Side-chain swaps in a nanobody against a Gemmatimonas SRPBCC family protein

The starting design is a 124-residue nanobody (VHH) that sits mainly on the β-strands of its target, an SRPBCC family protein from Gemmatimonas sp. Nothing here is measured: all structures and binding effects are computational predictions.

Target sequence: MPWVTAATATTSASADAVWACYRDPATWAAWDDDVQGASIDGPFATGVTGSLRPAAGPPLRFLMERCDPGHGFDTLTLVPHRRLPLVRIRFRHELTPLAGGGCEIMHRVEMAGPLAALFARLMGPGFQRGLPHTVRRLAEYAAARTAPDHAR

Starting nanobody: QVQLVESGGGLVQPGGSLRLSCAASGFTIDNYNLGWFRQDPGKEREFVAALDVIEGTTAYADSVKGRFTISRDNAKNTLYLQMNNPKPEDTAVYYCARGRPDTPLISPSNVLYWGQGTQVTVSS

Predicted complex (target, then binder):
């Protein structure tokens, strides 16, 4: 069984507006306190790789395992690296449009592999505290970006 | 949009078996807590079975333990309820339900989305 944690939040922002935040790694540090910076090595699409500079720890590589524009995306990080995958960390993201407008945002972290239990003990509490905060921050960030512009 | 569509209900004899299906659309079932509830006419919906995606566990109402099994097929985005050895008191409308991933789905108050329901009738 992989170690899992997940959180949701709702926002008045549309799924497309939240997706615009996901597809632009330059925004990630603004709504995810655990990210100092990120880049992707091409289009925001399945199979493309990228880099993430976390708030704590060394730079990480990720693979875009799934990208479903407007709906969600998943990344895979292999720790310490792809040739020695002692821990496989997946970050899953899903957007669900709400009938009255806006959307529900879901973030999920999974850890699996030979050392996953150790990583869950060390990193798990941080993810458990952080994911609820991150989805709320993204919900607010996306809503603020879609607010009517009163200046020209 | 979130949509949950139950199927597989019908008439079953005591001691037989029946499998309920719930086809989900608009979300990935592996990302949320899912469950089955049932309702007699004039009564509140009652908990039957649930999957907890964080703990990776299942929960069952005492009245169905050992007889019913909840499962899912992520590739088909479908939730199942296998009903073995049904009893007349299992006669009800069965509802598929989705909640939050971080809240156990053992109470109707924790359900965010309901299916339309499917009738199960266990003959006497």
């Amino acid at each position: 069984m992989p170690w899992v944690t997940a959180a949701t939040a709702t926002t008045s922002a549309s799924a497309d507006a939240v997706w615009a935040c996901y597809r632009d790694p330059a925004t990630w540090a603004a709504w995810d306190d655990d990210v100092q910076g990120a880049s992707i090595d091409g289009p925001f699409a399945t199979g493309v790789t990228g880099s993430l500079r976390p708030a704590a720890g060394p730079p990480l590589r990720f693979l875009m395992e799934r990208c479903d524009p407007g709906h969600g995306f998943d990344t895979l990080t292999l720790v310490p690296h792809r040739r020695l995958p002692l821990v496989r960390i997946r970050f899953r993201h899903e957007l669900t449009p709400l009938a009255g407008g806006g959307c529900e945002i879901m973030h999920r972290v999974e850890m699996a592999g030979p050392l996953a239990a150790l990583f869950a003990r060390l990193m798990g509490p941080g993810f458990q505290r952080g994911l609820p905060h991150t989805v709320r921050r993204l919900a607010e960030y996306a809503a603020a970006r879609t607010a009517p512009d009163h200046a020209r | 949009q979130v949509q949950l569509v139950e199927s597989g209900g019908g008439l079953v004899q005591p001691g037989g078996s029946l499998r309920l299906s719930c086809a989900a659309s608009g979300f990935t079932i592996d990302n949320y807590n899912l469950g089955w509830f049932r309702q007699d006419p004039g009564k509140e919906r009652e908990f039957v079975a649930a999957l907890d995606v964080i703990e990776g566990t299942t929960a069952y109402a005492d009245s169905v333990k050992g007889r019913f099994t909840i499962s899912r097929d992520n590739a088909k985005n479908t939730l199942y309820l296998q009903m073995n050895n049904p009893k007349p008191e299992d006669t009800a409308v069965y509802y598929c339900a989705r909640g939050r991933p971080d809240t156990p789905l053992i109470s109707p108050s924790n359900v965010l989305y309901w299916g339309q329901g499917t009738q199960v009738t266990v003959s006497s």

Numbering runs sequentially along each chain, not by an antibody scheme. In the binder's CDR1, Thr28, Asn31 and Tyr32 hydrogen-bond to target Glu94, and the latter two also rest on Met106. Binder Asp30 holds target Arg108 by a salt bridge and a backbone hydrogen bond. In CDR2, Ile54 lies against target Thr5. In CDR3, Arg98 pairs with target Glu104, Arg100 hydrogen-bonds to target Thr8, and Pro101 covers target Ala6 and Thr8.

Each mutant is built on and compared with the incumbent, the best design so far, initially this one. Swaps always refer to binder residues.

1. For the Tyr32→Trp/Pro101→Gly mutant, binding probably deteriorates sharply, and no reliable pose emerges. Tryptophan is bulkier and lacks the hydroxyl that tyrosine offers target Glu94, while glycine removes the rigid ring lying on target Ala6 and Thr8. Either change could be responsible.

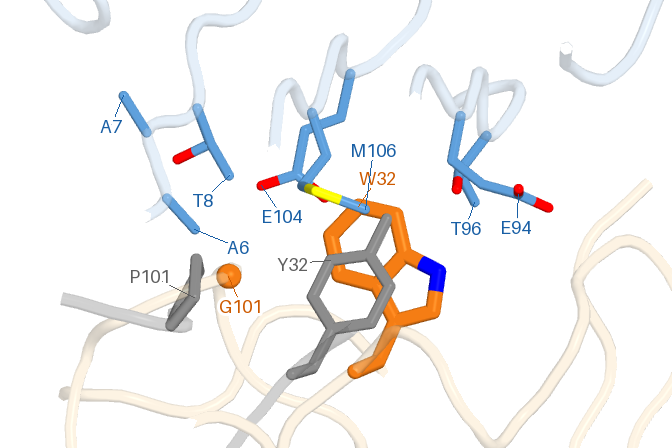
Tyr32→Trp/Pro101→Gly near target Ala6, Thr8, Glu94 and Met106, with old side chains gray, new ones orange and target residues blue. Each close-up shows one of several predicted models, with close polar atoms joined by dashes; the description keeps to bonds found in a majority of the models.

2. If the binder takes on Thr28→Ser/Tyr32→Asp, its engagement will likely be severely impaired. Both original residues hydrogen-bond to target Glu94, and the mutant cannot be placed with confidence. Serine retains a hydroxyl, but aspartate would bring negative charge toward Glu94 and remove the ring on target Met106, making it the likelier culprit.

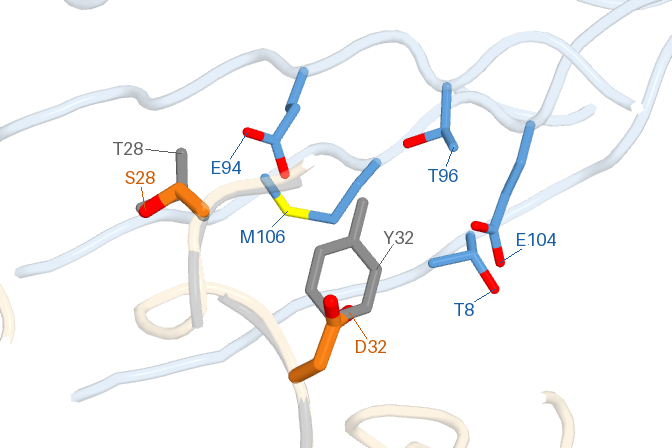
Thr28→Ser/Tyr32→Asp laid onto the earlier design's pose, near target Glu94 and Met106.

3. Per the model, binding after Ile54→Arg/Asp102→Ser moves steeply downward, leaving the pose uncertain. Asp102 only grazes target Ala6, whereas Ile54 packs against target Thr5. A long, charged arginine may be a poor substitute for that compact hydrophobic side chain.

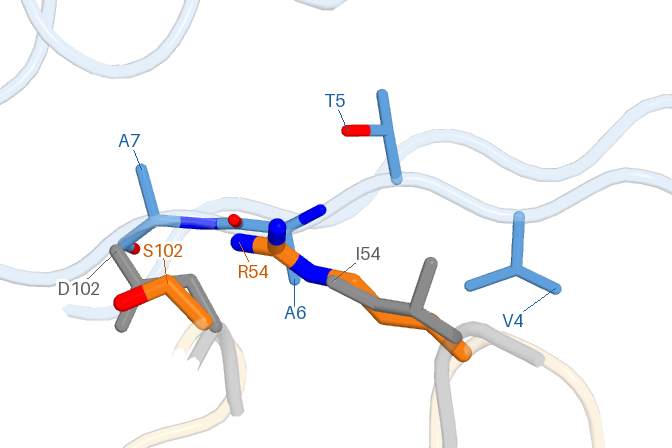
Ile54→Arg/Asp102→Ser laid onto the earlier design's pose, beside target residues Val4 to Ala7.

4. The Val53→Phe/Arg100→Gly mutant should bind far less avidly than the incumbent, and it finds no dependable pose. Val53, in CDR2, just brushes target Val4 and Arg108, where phenylalanine may not fit. Glycine gives up the arginine that bonds to target Thr8 and may loosen CDR3.

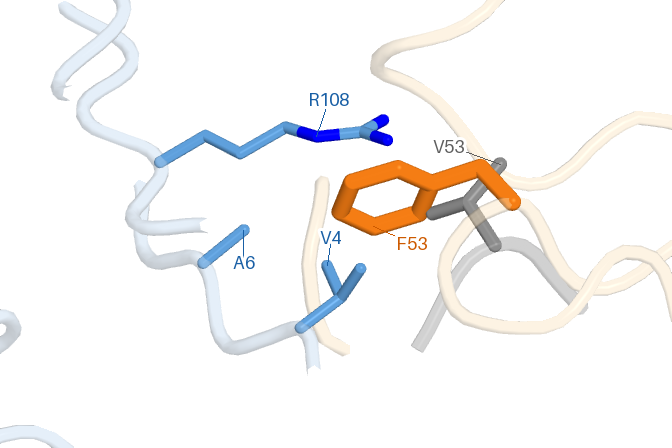
Val53→Phe laid onto the earlier design's pose, near target Val4, Ala6 and Arg108.

5. With Asn31→Trp/Arg100→Leu, binding probably weakens greatly, and the binder's placement is unresolved. Both swaps trade a polar side chain for a greasy one, putting at risk the hydrogen bonds from Asn31 to target Glu94 and from Arg100 to target Thr8.

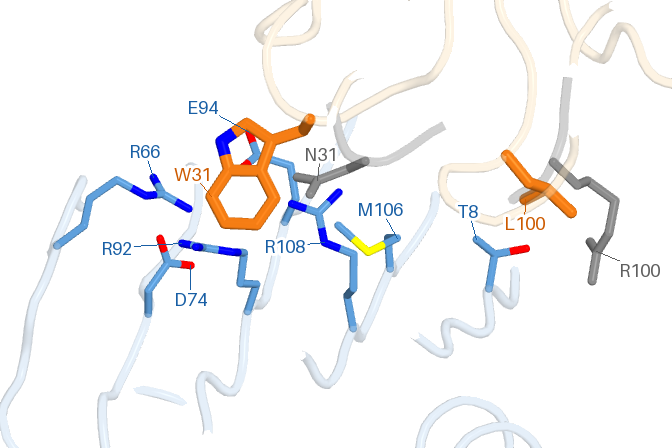
Asn31→Trp/Arg100→Leu near target Thr8, Arg92, Glu94 and Met106.

6. If the binder adopts Asp30→Asn/Ile54→Leu, its engagement will likely be badly impaired. Asn30 keeps the backbone hydrogen bond to target Arg108 but, being neutral, forms no salt bridge. Leu54 still meets target Thr5 and adds Val4. The missing charge is the visible loss, although leucine's different branching may also matter.

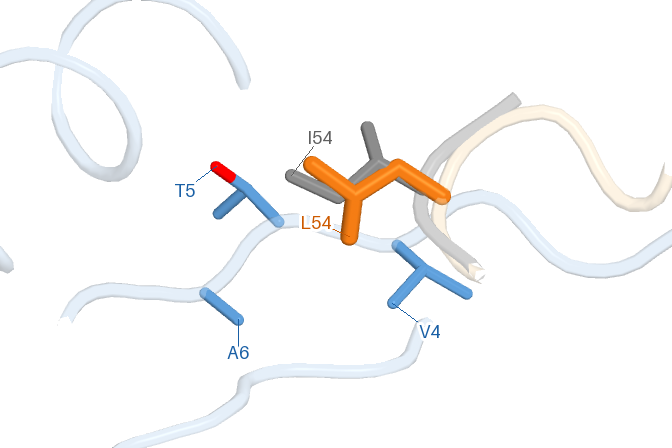
Ile54→Leu beside target Val4, Thr5 and Ala6.

7. Per the model, binding after Asp102→Glu/Ser107→Asp moves upward. Where Asp102 skims target Ala6, Glu102 packs against Ala7 and hydrogen-bonds to Thr8, including its backbone. The extra methylene plausibly brings the carboxylate within reach. Position 107, also in CDR3, makes no lasting contact either way, and binder Asp30 loses its salt bridge to target Arg108. Both swaps are carried into a new incumbent.

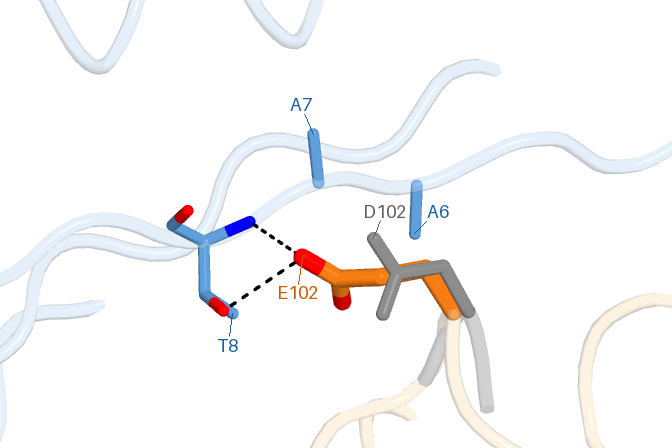
Asp102→Glu beside target Ala6, Ala7 and Thr8.

8. The Thr58→Ala/Leu112→Arg mutant should bind more avidly than the incumbent. In CDR3, Leu112 hardly reaches target Glu104, but Arg112 forms a salt bridge with it. Binder Arg98 also gains a hydrogen bond to target Thr96, and binder Tyr113 settles against that threonine. Position 58, in CDR2, stays out of steady contact, so charge pairing is the more plausible explanation. Both swaps are kept.

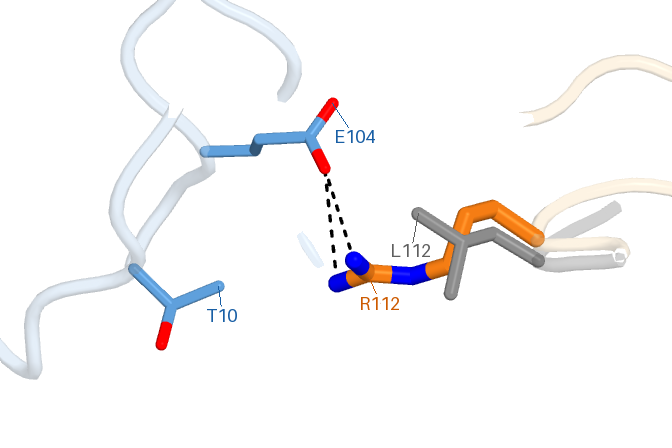
Leu112→Arg near target Thr10 and Glu104.

9. For Glu102→Asp/Ile106→Thr, binding probably deteriorates. The shorter aspartate loses the hydrogen bonds to target Thr8 and only skirts Ala6 to Thr8. Position 106 in CDR3 has no steady contact before or after, while binder Val2 newly meets target Thr96. Since the charge at 102 is unchanged, the result supports the idea that reach matters there.

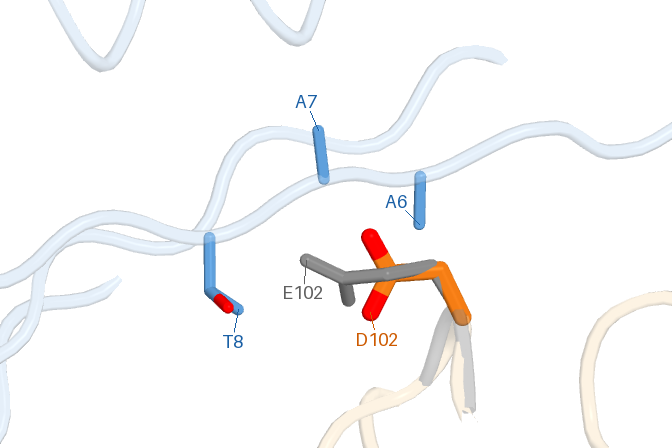
Glu102→Asp beside target Ala6, Ala7 and Thr8.

10. Should the binder take on Thr28→Ser/Arg112→Lys, its engagement will likely be impaired. Ser28 preserves both hydrogen bonds to target Glu94, which strengthens the suspicion against Asp32 in mutant 2. Lys112 stays positive but loses the salt bridge to target Glu104. Arginine's longer, broader side chain may be needed to span that gap.

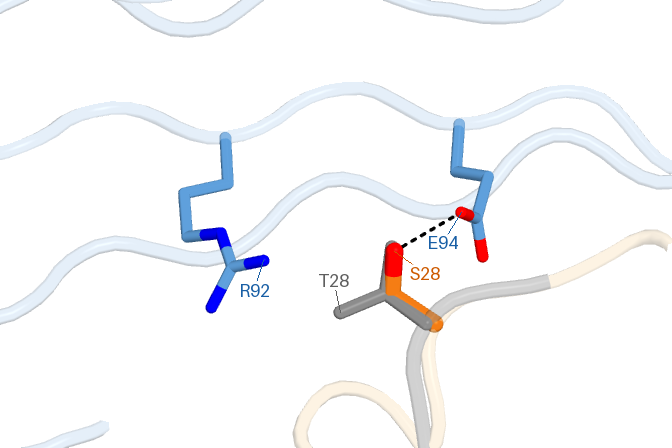
Thr28→Ser near target Arg92 and Glu94.

11. Per the model, binding after Asn31→Arg/Val53→Thr moves downward. In the incumbent, binder Asn31 now hydrogen-bonds to target Arg92, and binder Asp30 forms a salt bridge with it. Arg31 pairs with target Asp74 and still covers Met106, but comes close to the like charges of target Arg66 and Arg92. Thr53 gains a hydrogen bond to target Arg108, while Asp30 loses its bonds to both Arg92 and Arg108. Repulsion and those losses seem to outweigh the gains.

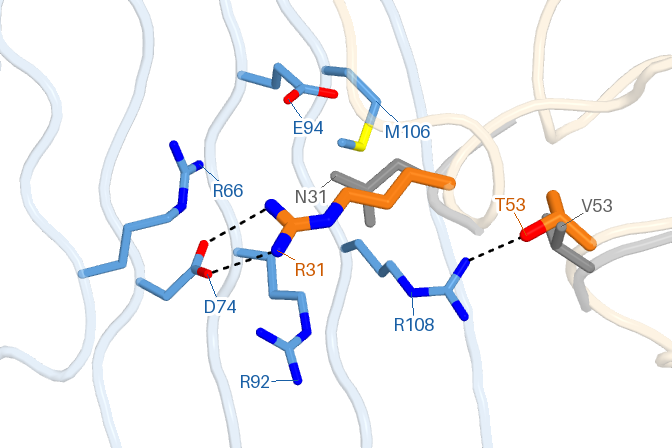
Asn31→Arg/Val53→Thr among target Arg66, Asp74, Arg92, Met106 and Arg108.

12. The Asn110→Arg/Tyr113→Trp mutant should bind more avidly than the incumbent. At the end of CDR3, Tyr113 rests only on target Thr96, whereas the larger tryptophan ring spreads across Thr96, Leu98 and Glu104. Binder Arg112 also comes to lie against Leu98. Position 110 has no persistent contact in either form, so broader packing is the likely source of the gain. This pair joins the incumbent.

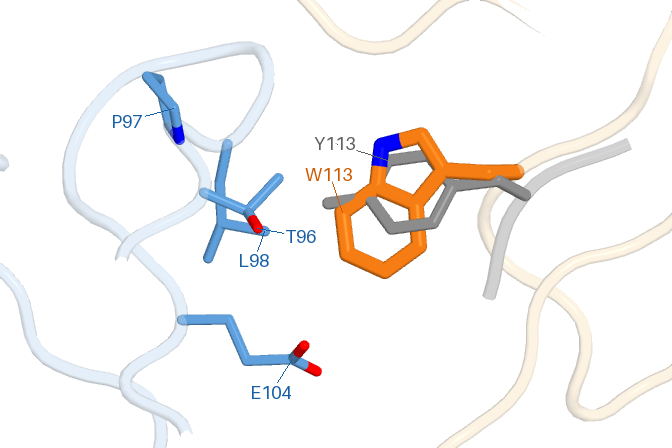
Tyr113→Trp near target Thr96, Pro97, Leu98 and Glu104.

13. For Phe27→Tyr/Asp30→Ser, binding probably deteriorates heavily. Either ring at position 27 in CDR1 merely grazes target Glu94. Ser30 keeps the backbone bond to target Arg108 but loses the salt bridge to Arg92. Binder Asn31 also lets go of Arg92, and binder Arg112 leaves target Leu98. As in mutant 6, a neutral residue at 30 accompanies a large predicted drop, suggesting that this basic patch favors an acid.

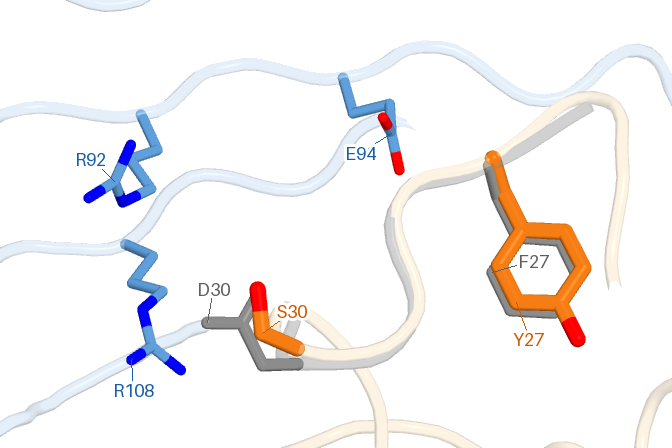
Phe27→Tyr/Asp30→Ser near target Arg92, Glu94 and Arg108.

14. If the binder takes on Ile54→Gly/Trp113→Tyr, its engagement will likely be greatly impaired, with no trustworthy pose. Glycine removes the side chain that now packs against target Val4 and Thr5, and tyrosine shrinks the ring over target Thr96, Leu98 and Glu104. Earlier incumbents hold their pose with Tyr113, so suspicion falls mainly on Gly54.

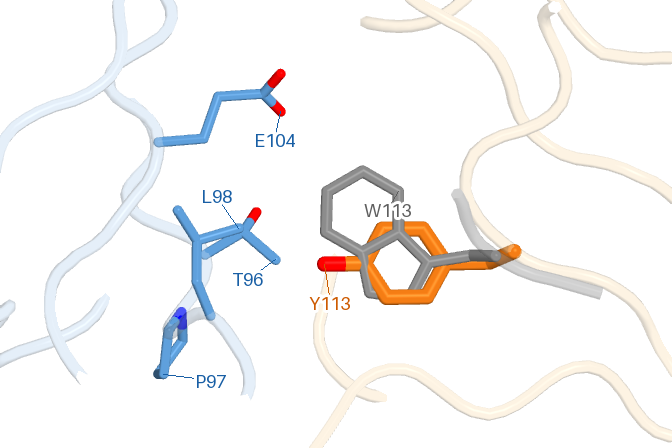
Trp113→Tyr near target Thr96, Pro97, Leu98 and Glu104.

15. Per the model, binding after Phe27→Thr/Asn31→Glu moves far downward. Thr27 loses even the light touch on target Glu94. Glu31 forms a salt bridge with target Arg92 and stays on Met106, but sits near the acidic Asp74 and Glu94. Binder Thr28 loses both bonds to Glu94, and binder Asp30 its bridge to Arg92. Together with mutant 11, this suggests that either charge at 31 meets repulsion, although losing the Phe27 ring could also unsettle CDR1.

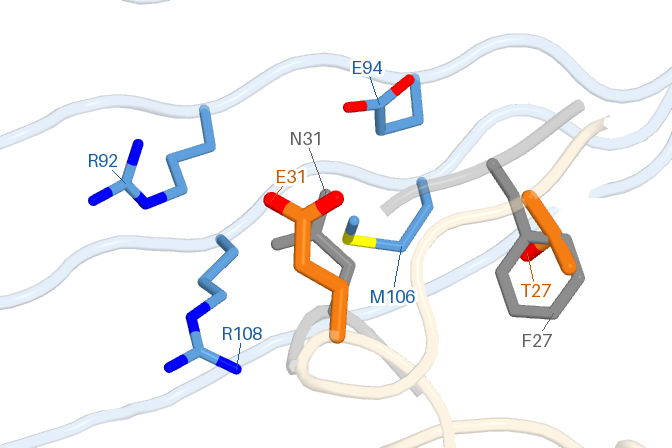
Phe27→Thr/Asn31→Glu near target Arg92, Glu94, Met106 and Arg108.

16. The Ile54→Tyr/Pro101→His mutant should bind much less avidly than the incumbent, and its position on the target is in doubt. Two compact nonpolar residues, which between them cover target Val4, Thr5, Ala6 and Thr8, give way to larger aromatic ones. This stretch of strand may not accommodate them, but there are no reliable new contacts to show it.

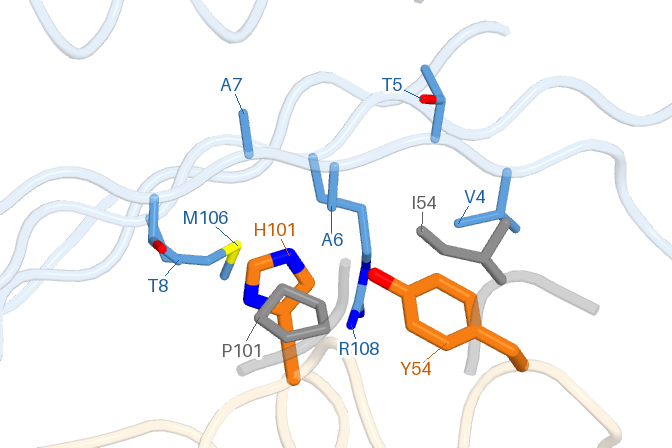
Ile54→Tyr/Pro101→His near target Val4, Thr5, Ala6 and Thr8.

17. With Tyr32→Phe/Arg98→Gln, binding probably falls off sharply. Phe32 stays on target Met106 but has no hydroxyl for Glu94, which binder Asn31 bonds to instead. Gln98 makes no steady contact, giving up arginine's salt bridge to target Glu104 and its hydrogen bond and packing with Thr96. Binder Arg112 and Trp113 also slip off target Leu98 and Glu104, respectively. Both swaps remove polar anchors, and their effects cannot be separated.

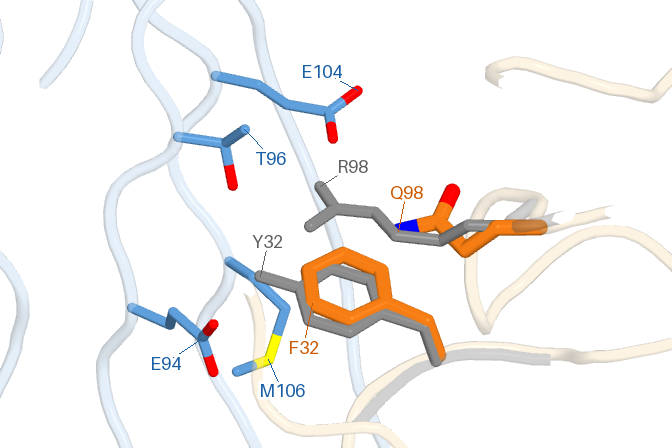
Tyr32→Phe/Arg98→Gln near target Glu94, Thr96, Glu104 and Met106.

The best design overall is mutant 12, which carries Thr58→Ala/Asp102→Glu/Ser107→Asp/Asn110→Arg/Leu112→Arg/Tyr113→Trp. It is predicted to bind far better than the starting design, and its interface is modelled with confidence.

Final nanobody: QVQLVESGGGLVQPGGSLRLSCAASGFTIDNYNLGWFRQDPGKEREFVAALDVIEGTAAYADSVKGRFTISRDNAKNTLYLQMNNPKPEDTAVYYCARGRPETPLIDPSRVRWWGQGTQVTVSS

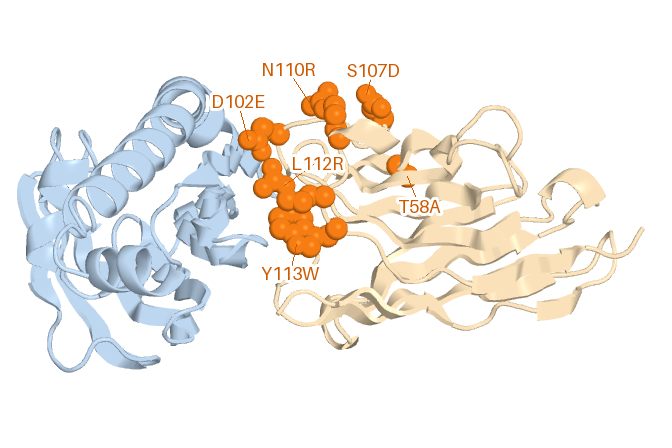
The whole final complex, with the target pale blue, the binder pale orange and the side chains that differ from the start as orange spheres.

What this target wants has to be inferred from paired swaps, so no single position is proven. In CDR1, the predictions favor hydroxyls at 28 and 32 for target Glu94, with the Tyr32 ring on Met106. They also favor an acid at 30 beside target Arg92 and Arg108, and a small, neutral, polar residue at 31, where the target's charges are mixed. Along target Val4 to Thr8, they favor compact Ile54 and Pro101, hydrogen-bonding Arg100, and a glutamate at 102 long enough to reach Thr8.

Around target Thr96, Leu98 and Glu104, the predictions favor arginines at 98 and 112 and a broad tryptophan at 113. Arg98 holds the salt bridge in the final design, while Arg112 packs against Leu98. The swaps at 58, 107 and 110 make no steady contact and may be passengers.

The changes to avoid, by these predictions, are neutralizing Asp30 or Arg98, putting charge or bulk at 31, replacing Tyr32, Ile54, Arg100 or Pro101, and shortening Glu102 or Arg112. The predicted gains come with keeping the original anchoring residues and extending CDR3 side chains that at first touch the target only lightly.